Nanobody Substitutions at the Surface of a Penicillinase Repressor

The target is the penicillinase repressor from Butyrivibrio: MTKEEMLPSESEWMIMETLWRCGHDLTSAQICDKLPKSSTMTQRMVRVLINRLCKKGMLTYTIDPDDSRVYHYMPVKSREECRKAKSSAFAESFFEGNRLSAAFTLLDTGNLSDDQIKELENILSRAKKNK
The starting nanobody, with residues numbered sequentially along the chain: QVQLQESGGGLVQPGGSLRLSCAASGLTSDDYDMSWYRQAPGKERELVATTKSVNGREQYADSVKGRFTISRDNAKNTVSLQMNSLKPEDTAVYYCNLNEMLDGDIESYWGQGTQVTVSS

Modelled complex:
């Protein structure tokens, strides 16, 4: 499995977001119930994706002490860890690792609000200060 | 069909040790979890220890932590339970359980059990 394949896919990301939002462990049935209404994933597909995430080291679990078929899942990786890894993989795959080129392309996809422009100016100011 | 064969039970004095073994045959993949459960007369079955196919810590019941160690030999599809510092409260039938992960389904299999008796 490549570095990119070890990261959550788009469908797997929906499962990760459900667990990160919830803040405690969930069973596969609970994860399925908490998916966005727009999701068309079946319970079976949810369980397949959960198992893939476990093999990728993104989730872990405990087995219910009273019911051997009930698994309680929790994230191993934080949202920020996964965002950073995905962003790095994106830059590697499409921009030859040039993060600045990747960032400019993302910024160029739409209009920035005045608040977003101010936030960027603050980031740049801090970066100049630390030179 | 997956079949499980337990061995290693018996009679032991308090403070003694036993090693249980469970061999699995008929598996279709290496994607499975193996556990030991126990059931004392008149009590409900309880989880003792689990070894997992994915990364993660082994799972132990609080009553056996530090005394029991589960281990797995994937080449032989065998799980073992090393039971040290045995107490009369550990007396039970011990069952091997295997959960095989098949395309989003869990197929659960059980052994016939092996008796462990801790008595002076």

Every structure and every outcome described here was computed by a structure prediction model, which judged binding by scoring the interface; nothing was measured.

Trial 1. The substitution is tryptophan in place of Leu102, in CDR3 of the binder. It is computed to be strongly unfavorable, so the starting design remains the incumbent. Leu102 has no lasting contact with the target, and with tryptophan the model cannot settle on a reliable placement of the binder. The contacts leave this unexplained; the much larger side chain may simply be hard to accommodate in the loop.

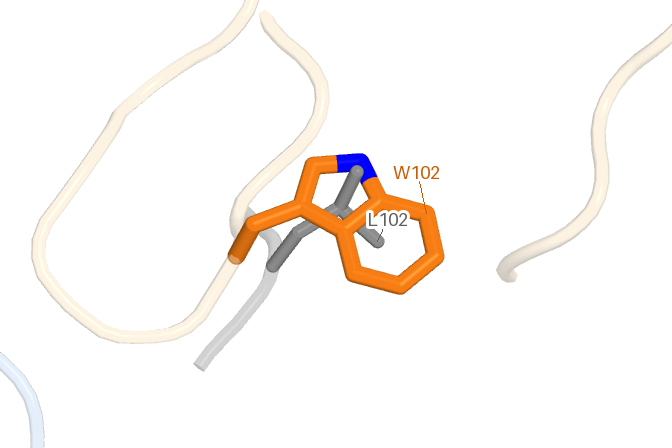
Tryptophan in place of Leu102, laid onto the earlier design's pose, with the old side chain gray and the new one orange; no target residue (blue elsewhere) is close enough to be drawn. Each close-up shows one of several predicted models, with close polar atoms joined by dashes; some don't hold up in repeat predictions, and the text doesn't count them.

Trial 2. Proline replaces Ser108, near the end of the binder's CDR3. The change is computed to be unfavorable, and the incumbent keeps its serine. Both side chains rest against Arg69 in a target loop, so the listed contacts do not account for the loss. One possible reason is proline's rigidity, which limits the shapes the loop can take.

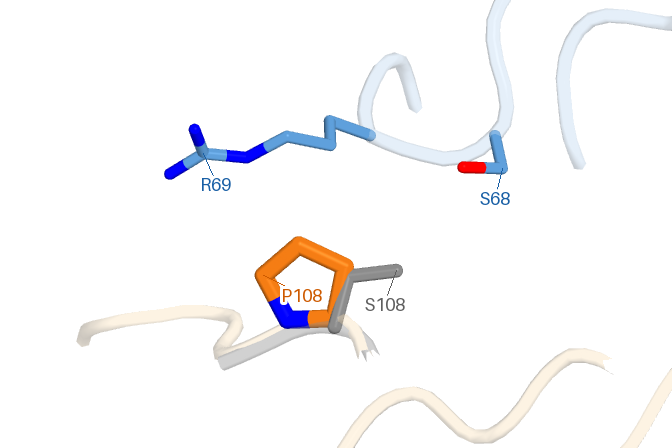
Proline in place of Ser108, with target residues Ser68 and Arg69.

Trial 3. Here tyrosine takes the place of Val54 in CDR2. The result is computed to be unfavorable, and valine stays. Val54 sits against the target's Cys54, Lys55 and Tyr61. Tyrosine keeps all three neighbors and adds a hydrogen bond to Asn51, yet the prediction still worsens. An extra contact is evidently no guarantee of a gain; the cost may lie in fitting a bulkier side chain where a small one sat.

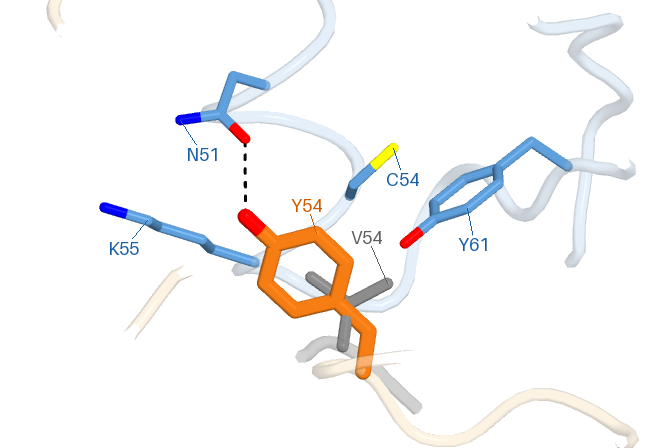
Tyrosine in place of Val54, with target residues Asn51, Cys54, Lys55 and Tyr61.

Trial 4. Isoleucine in place of Asp103, in CDR3, is computed to be strongly unfavorable, and the incumbent is unchanged. In the incumbent, the backbone of residue 103 hydrogen-bonds to the target's Arg44. With isoleucine, the model finds no dependable arrangement of the two proteins. The side chain does not make that hydrogen bond, so its loss is not a direct effect of the swap; removing a negative charge close to an arginine may contribute.

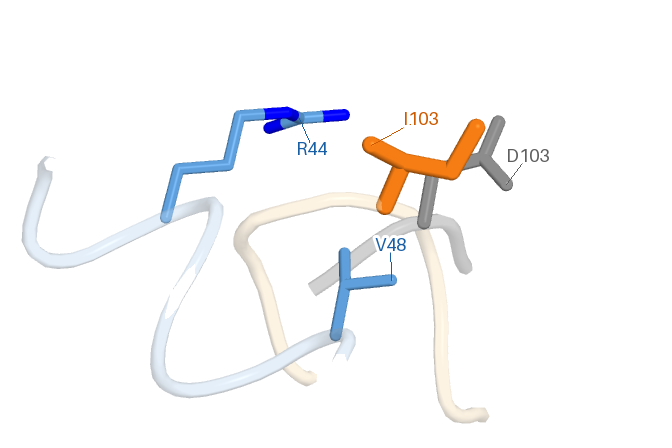
Isoleucine in place of Asp103, laid onto the earlier design's pose, with target residues Arg44 and Val48.

Trial 5. Next along CDR3, leucine replaces Gly104. This too is computed to be strongly unfavorable, and glycine is retained. The backbone of Gly104 hydrogen-bonds to the target's Arg47, whereas the leucine variant yields no trustworthy pose. Glycine has no side chain, so a likely reason is that leucine's bulk has no room here.

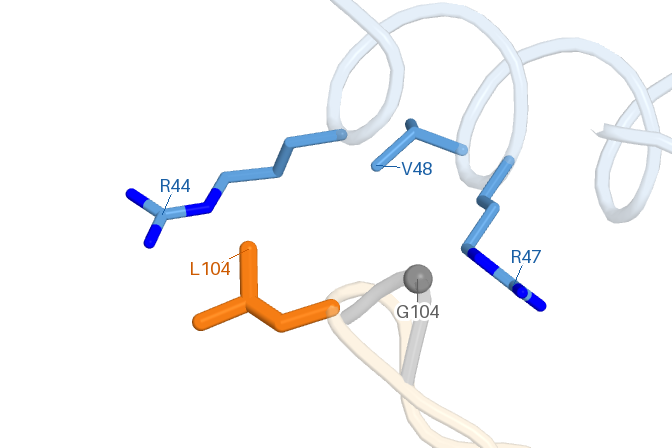
Leucine in place of Gly104, with target residues Arg44, Arg47 and Val48.

Trial 6. Methionine in place of Gln59, in CDR2, is computed to be strongly unfavorable; the incumbent carries on with glutamine. The Gln59 side chain lies along the target strand, touching Thr62 and Ile63 and hydrogen-bonding to the backbone of Ile63. Methionine is of similar length but cannot supply an equivalent hydrogen bond, which probably matters, since the predicted placement is no longer reliable.

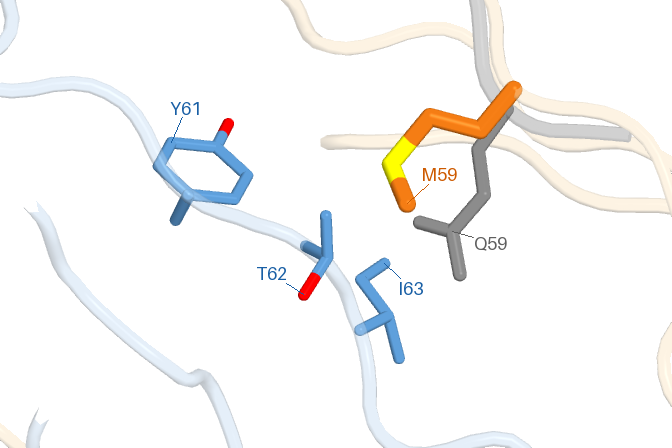
Methionine in place of Gln59, laid onto the earlier design's pose, with target residues Tyr61, Thr62 and Ile63.

Trial 7. Leucine replaces Gly56, also in CDR2. The substitution is computed to be neutral, and the incumbent keeps glycine. Gly56 makes no lasting contact, while leucine settles against Thr60 and Tyr61 of the target strand. At the same time, the binder's Val54 loses its contact with Tyr61. The gain and the loss may roughly cancel.

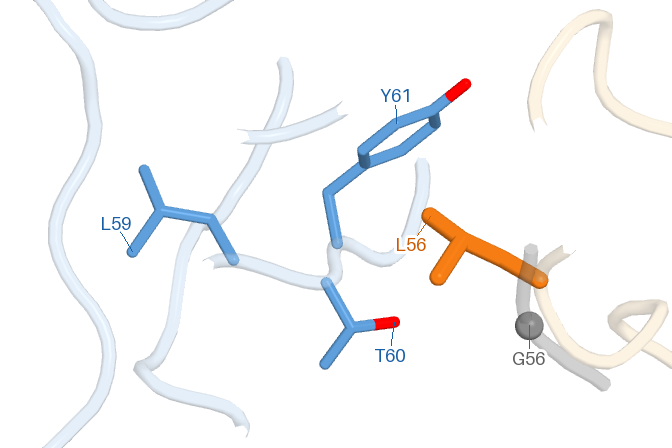
Leucine in place of Gly56, with target residues Leu59, Thr60 and Tyr61.

Trial 8. Leucine in place of Lys52, in CDR2, is likewise computed to be neither favorable nor unfavorable, and lysine remains. The Lys52 side chain hydrogen-bonds to the backbone of the target's Tyr61 and lies against that residue. Leucine gives up the hydrogen bond, keeps Tyr61 and reaches Ile63, while the binder's Arg57 gains a hydrogen bond to Thr60. Greasy contact appears able to stand in for the lost polar one.

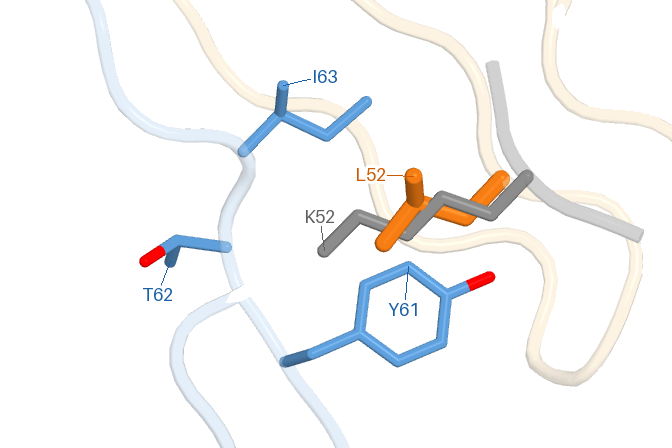
Leucine in place of Lys52, with target residues Tyr61, Thr62 and Ile63.

Trial 9. Arginine replaces Asn99, at the start of CDR3. The outcome is computed to be strongly unfavorable, and asparagine stays. Asn99 forms two hydrogen bonds, one to the backbone of Ser68 and one to Tyr71 of the target. With arginine, the model reaches no firm binding arrangement. Arginine can also hydrogen-bond, so its greater size, or its charge, is the more likely difficulty.

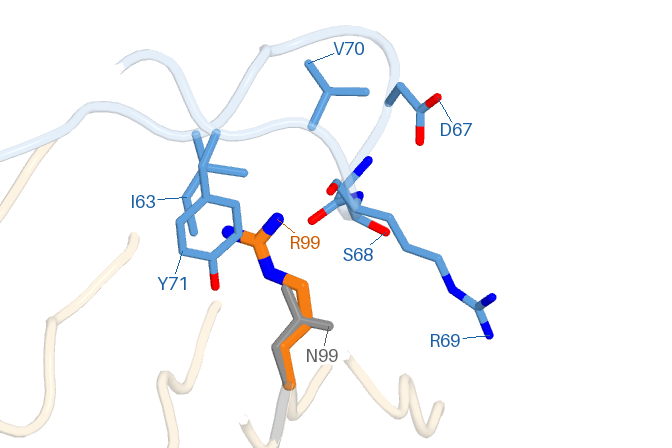
Arginine in place of Asn99, laid onto the earlier design's pose, with target residues Ile63, Asp67, Ser68, Arg69, Val70 and Tyr71.

Trial 10. In CDR1, arginine takes the place of Asp31. This is computed to be strongly unfavorable, leaving the incumbent as it was. Asp31 pairs with the target's Lys55 in a salt bridge and hydrogen-bonds to Asn51, both on a helix. Arginine reverses the charge, so attraction to Lys55 would become repulsion, a likely reason that the predicted pose loses its certainty.

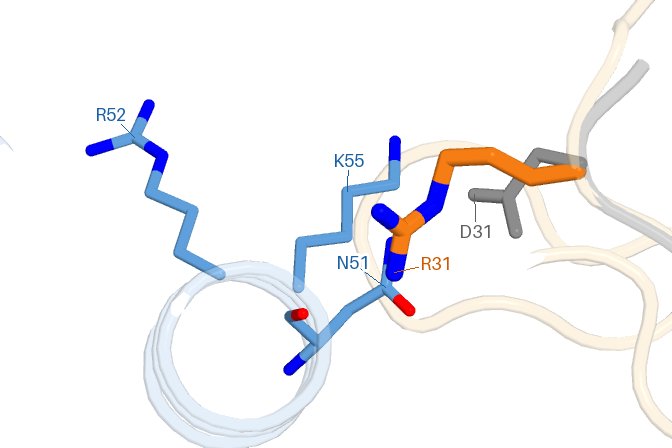
Arginine in place of Asp31, laid onto the earlier design's pose, with target residues Asn51, Arg52 and Lys55.

Trial 11. Glutamate replaces Gly104, the CDR3 position that received leucine in trial 5. It is computed to be unfavorable, though less severely than leucine, and glycine is kept. Glutamate forms a salt bridge with Arg44, but the backbone hydrogen bond to Arg47 goes, Asp105 loses its own salt bridge with Arg44, and Asp33 no longer rests on Tyr71. The new charge pairing seems not to repay the disturbance around it.

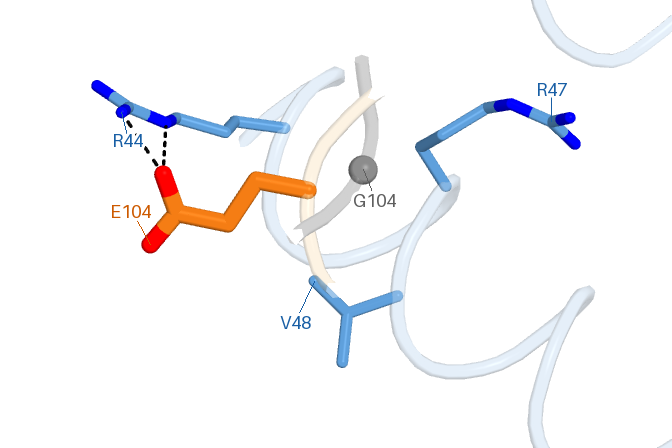
Glutamate in place of Gly104, with target residues Arg44, Arg47 and Val48.

Trial 12. Arginine in place of Asp105, in CDR3, is computed to be strongly unfavorable, and aspartate stays in the incumbent. Asp105 forms salt bridges with both Arg44 and Arg47 of the target helix. Placing a third positive charge beside these two probably causes repulsion, and the model no longer commits to a pose.

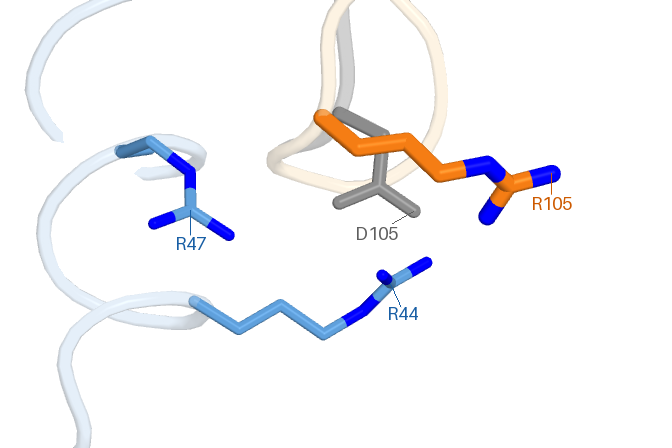
Arginine in place of Asp105, laid onto the earlier design's pose, with target residues Arg44 and Arg47.

Trial 13. Isoleucine replaces Lys52, the position given leucine in trial 8. It is computed to be favorable, and the design with Ile52 becomes the incumbent. The hydrogen bond to the backbone of Tyr61 is lost, but isoleucine still lies against that tyrosine. A nonpolar side chain suits an aromatic neighbor, yet leucine was only neutral, so the side chain's shape may matter as well.

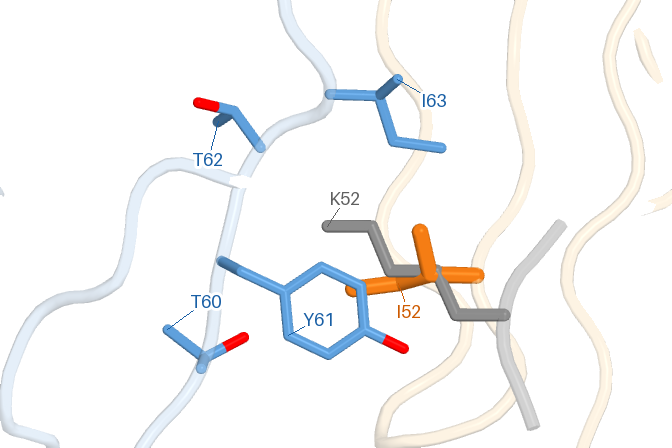
Isoleucine in place of Lys52, with target residues Thr60, Tyr61, Thr62 and Ile63.

Trial 14. Leucine in place of Asp105 is computed to be neutral against the Ile52 design, which remains the incumbent. The salt bridges with Arg44 and Arg47 disappear, leaving only slight contact with Arg47. Set beside trial 12, this suggests that the position tolerates an uncharged side chain far better than a positive one, and that the salt bridges add little on balance to the prediction.

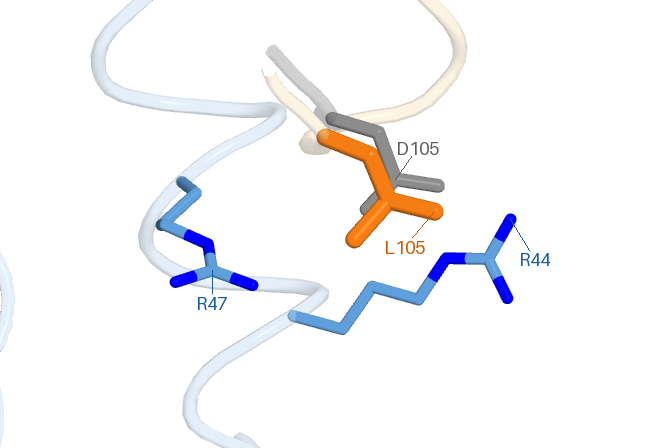
Leucine in place of Asp105, with target residues Arg44 and Arg47.

Trial 15. Glutamine replaces Arg57 in CDR2. The substitution is computed to be favorable, and the incumbent now carries Ile52 and Gln57. Arg57 only grazes Thr60, Tyr61, Thr62 and Met74 of the target. Glutamine instead hydrogen-bonds to Thr60 and to the backbone of Tyr61. A shorter, uncharged polar side chain seems better matched to this strand.

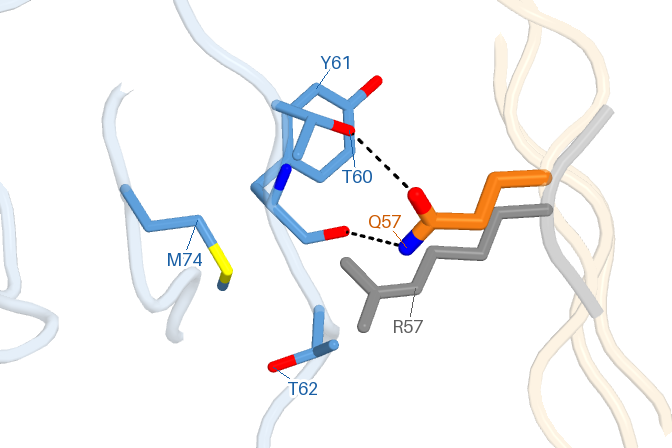
Glutamine in place of Arg57, with target residues Thr60, Tyr61, Thr62 and Met74.

Trial 16. Glutamine in place of Asp33, in CDR1, is computed to be strongly unfavorable, and the incumbent keeps aspartate. Asp33 hydrogen-bonds to both Tyr61 and Tyr71 of the target and lies against them. Glutamine can hydrogen-bond too, but it is longer and carries no charge; either difference may explain why the model loses confidence in the pose.

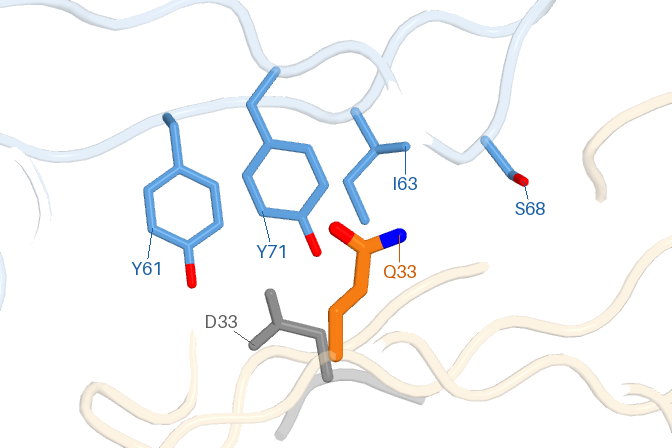
Glutamine in place of Asp33, laid onto the earlier design's pose, with target residues Tyr61, Ile63, Ser68 and Tyr71.

Trial 17. Glutamate replaces Asp105, the third substitution tried at this position. It is computed to be neutral, and aspartate stays. Both side chains form a salt bridge with Arg47. The charge is the same and the side chain only slightly longer, which fits the lack of change.

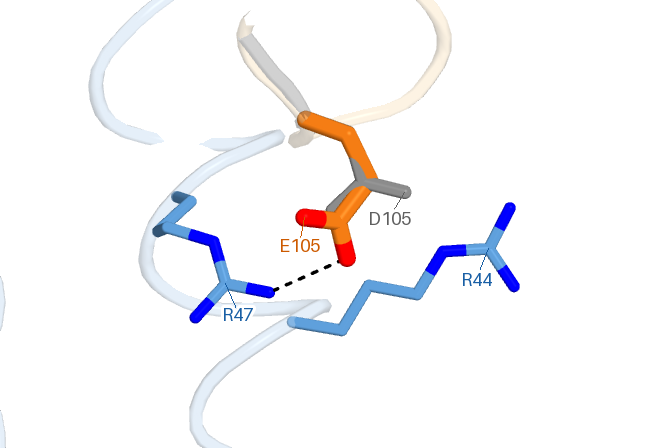
Glutamate in place of Asp105, with target residues Arg44 and Arg47.

Trial 18. Isoleucine in place of Met101, in CDR3, is computed to be favorable, and it joins Ile52 and Gln57 in the incumbent. Met101 rests on the target's Tyr71; isoleucine makes only light contact with Asn51, Tyr61 and Tyr71, and the backbone hydrogen bond from Gly104 to Arg47 is lost. The contacts do not explain the gain.

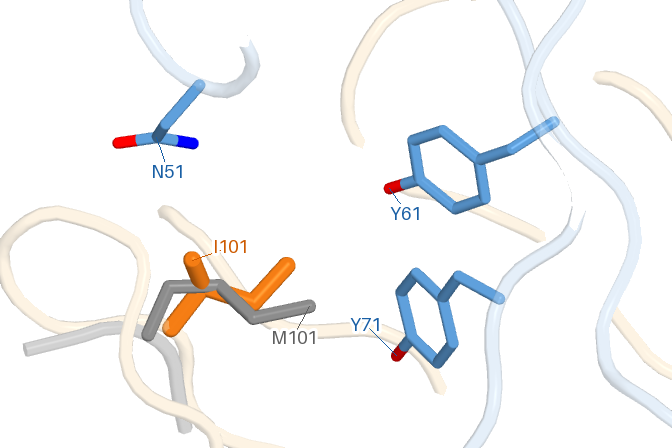
Isoleucine in place of Met101, with target residues Asn51, Tyr61 and Tyr71.

The best design overall carries three substitutions, Ile52, Gln57 and Ile101, and is computed to be strongly favorable relative to the start, with a confident predicted interface.

The final nanobody: QVQLQESGGGLVQPGGSLRLSCAASGLTSDDYDMSWYRQAPGKERELVATTISVNGQEQYADSVKGRFTISRDNAKNTVSLQMNSLKPEDTAVYYCNLNEILDGDIESYWGQGTQVTVSS

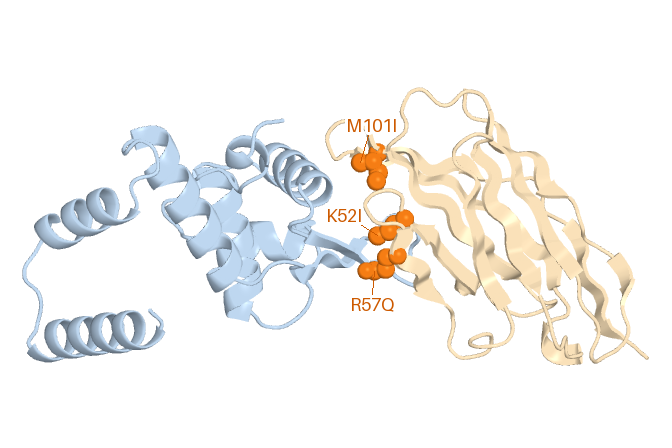
The whole final complex, with the target pale blue, the binder pale orange and the three substituted side chains shown as orange spheres.

What this target wants from a binder, as far as the predictions show, is a set of compact, well-matched side chains. In CDR1, they favor aspartate at 31, facing Lys55 and Asn51, and at 33, between Tyr61 and Tyr71; arginine at the first and glutamine at the second are both strongly disfavored. Along the target strand from Thr60 to Ile63, CDR2 does best with isoleucine at 52, glutamine at 57 and glutamine at 59, while valine at 54 is preferred to tyrosine. In CDR3, asparagine at 99 serves Ser68 and Tyr71, isoleucine is favored at 101 for reasons the contacts leave open, and glycine is preferred at 104 over both side chains tried.

Near Arg44 and Arg47, the predictions warn against positive charge at 105, but aspartate, glutamate and leucine fare about equally there, so a salt bridge is not clearly required. They also disfavor tryptophan at 102, isoleucine at 103 and proline at 108. The broader lesson is to judge a substitution by its whole effect: tyrosine at 54 and glutamate at 104 each gain a polar contact and still fare worse, while isoleucine at 52 gives one up and fares better.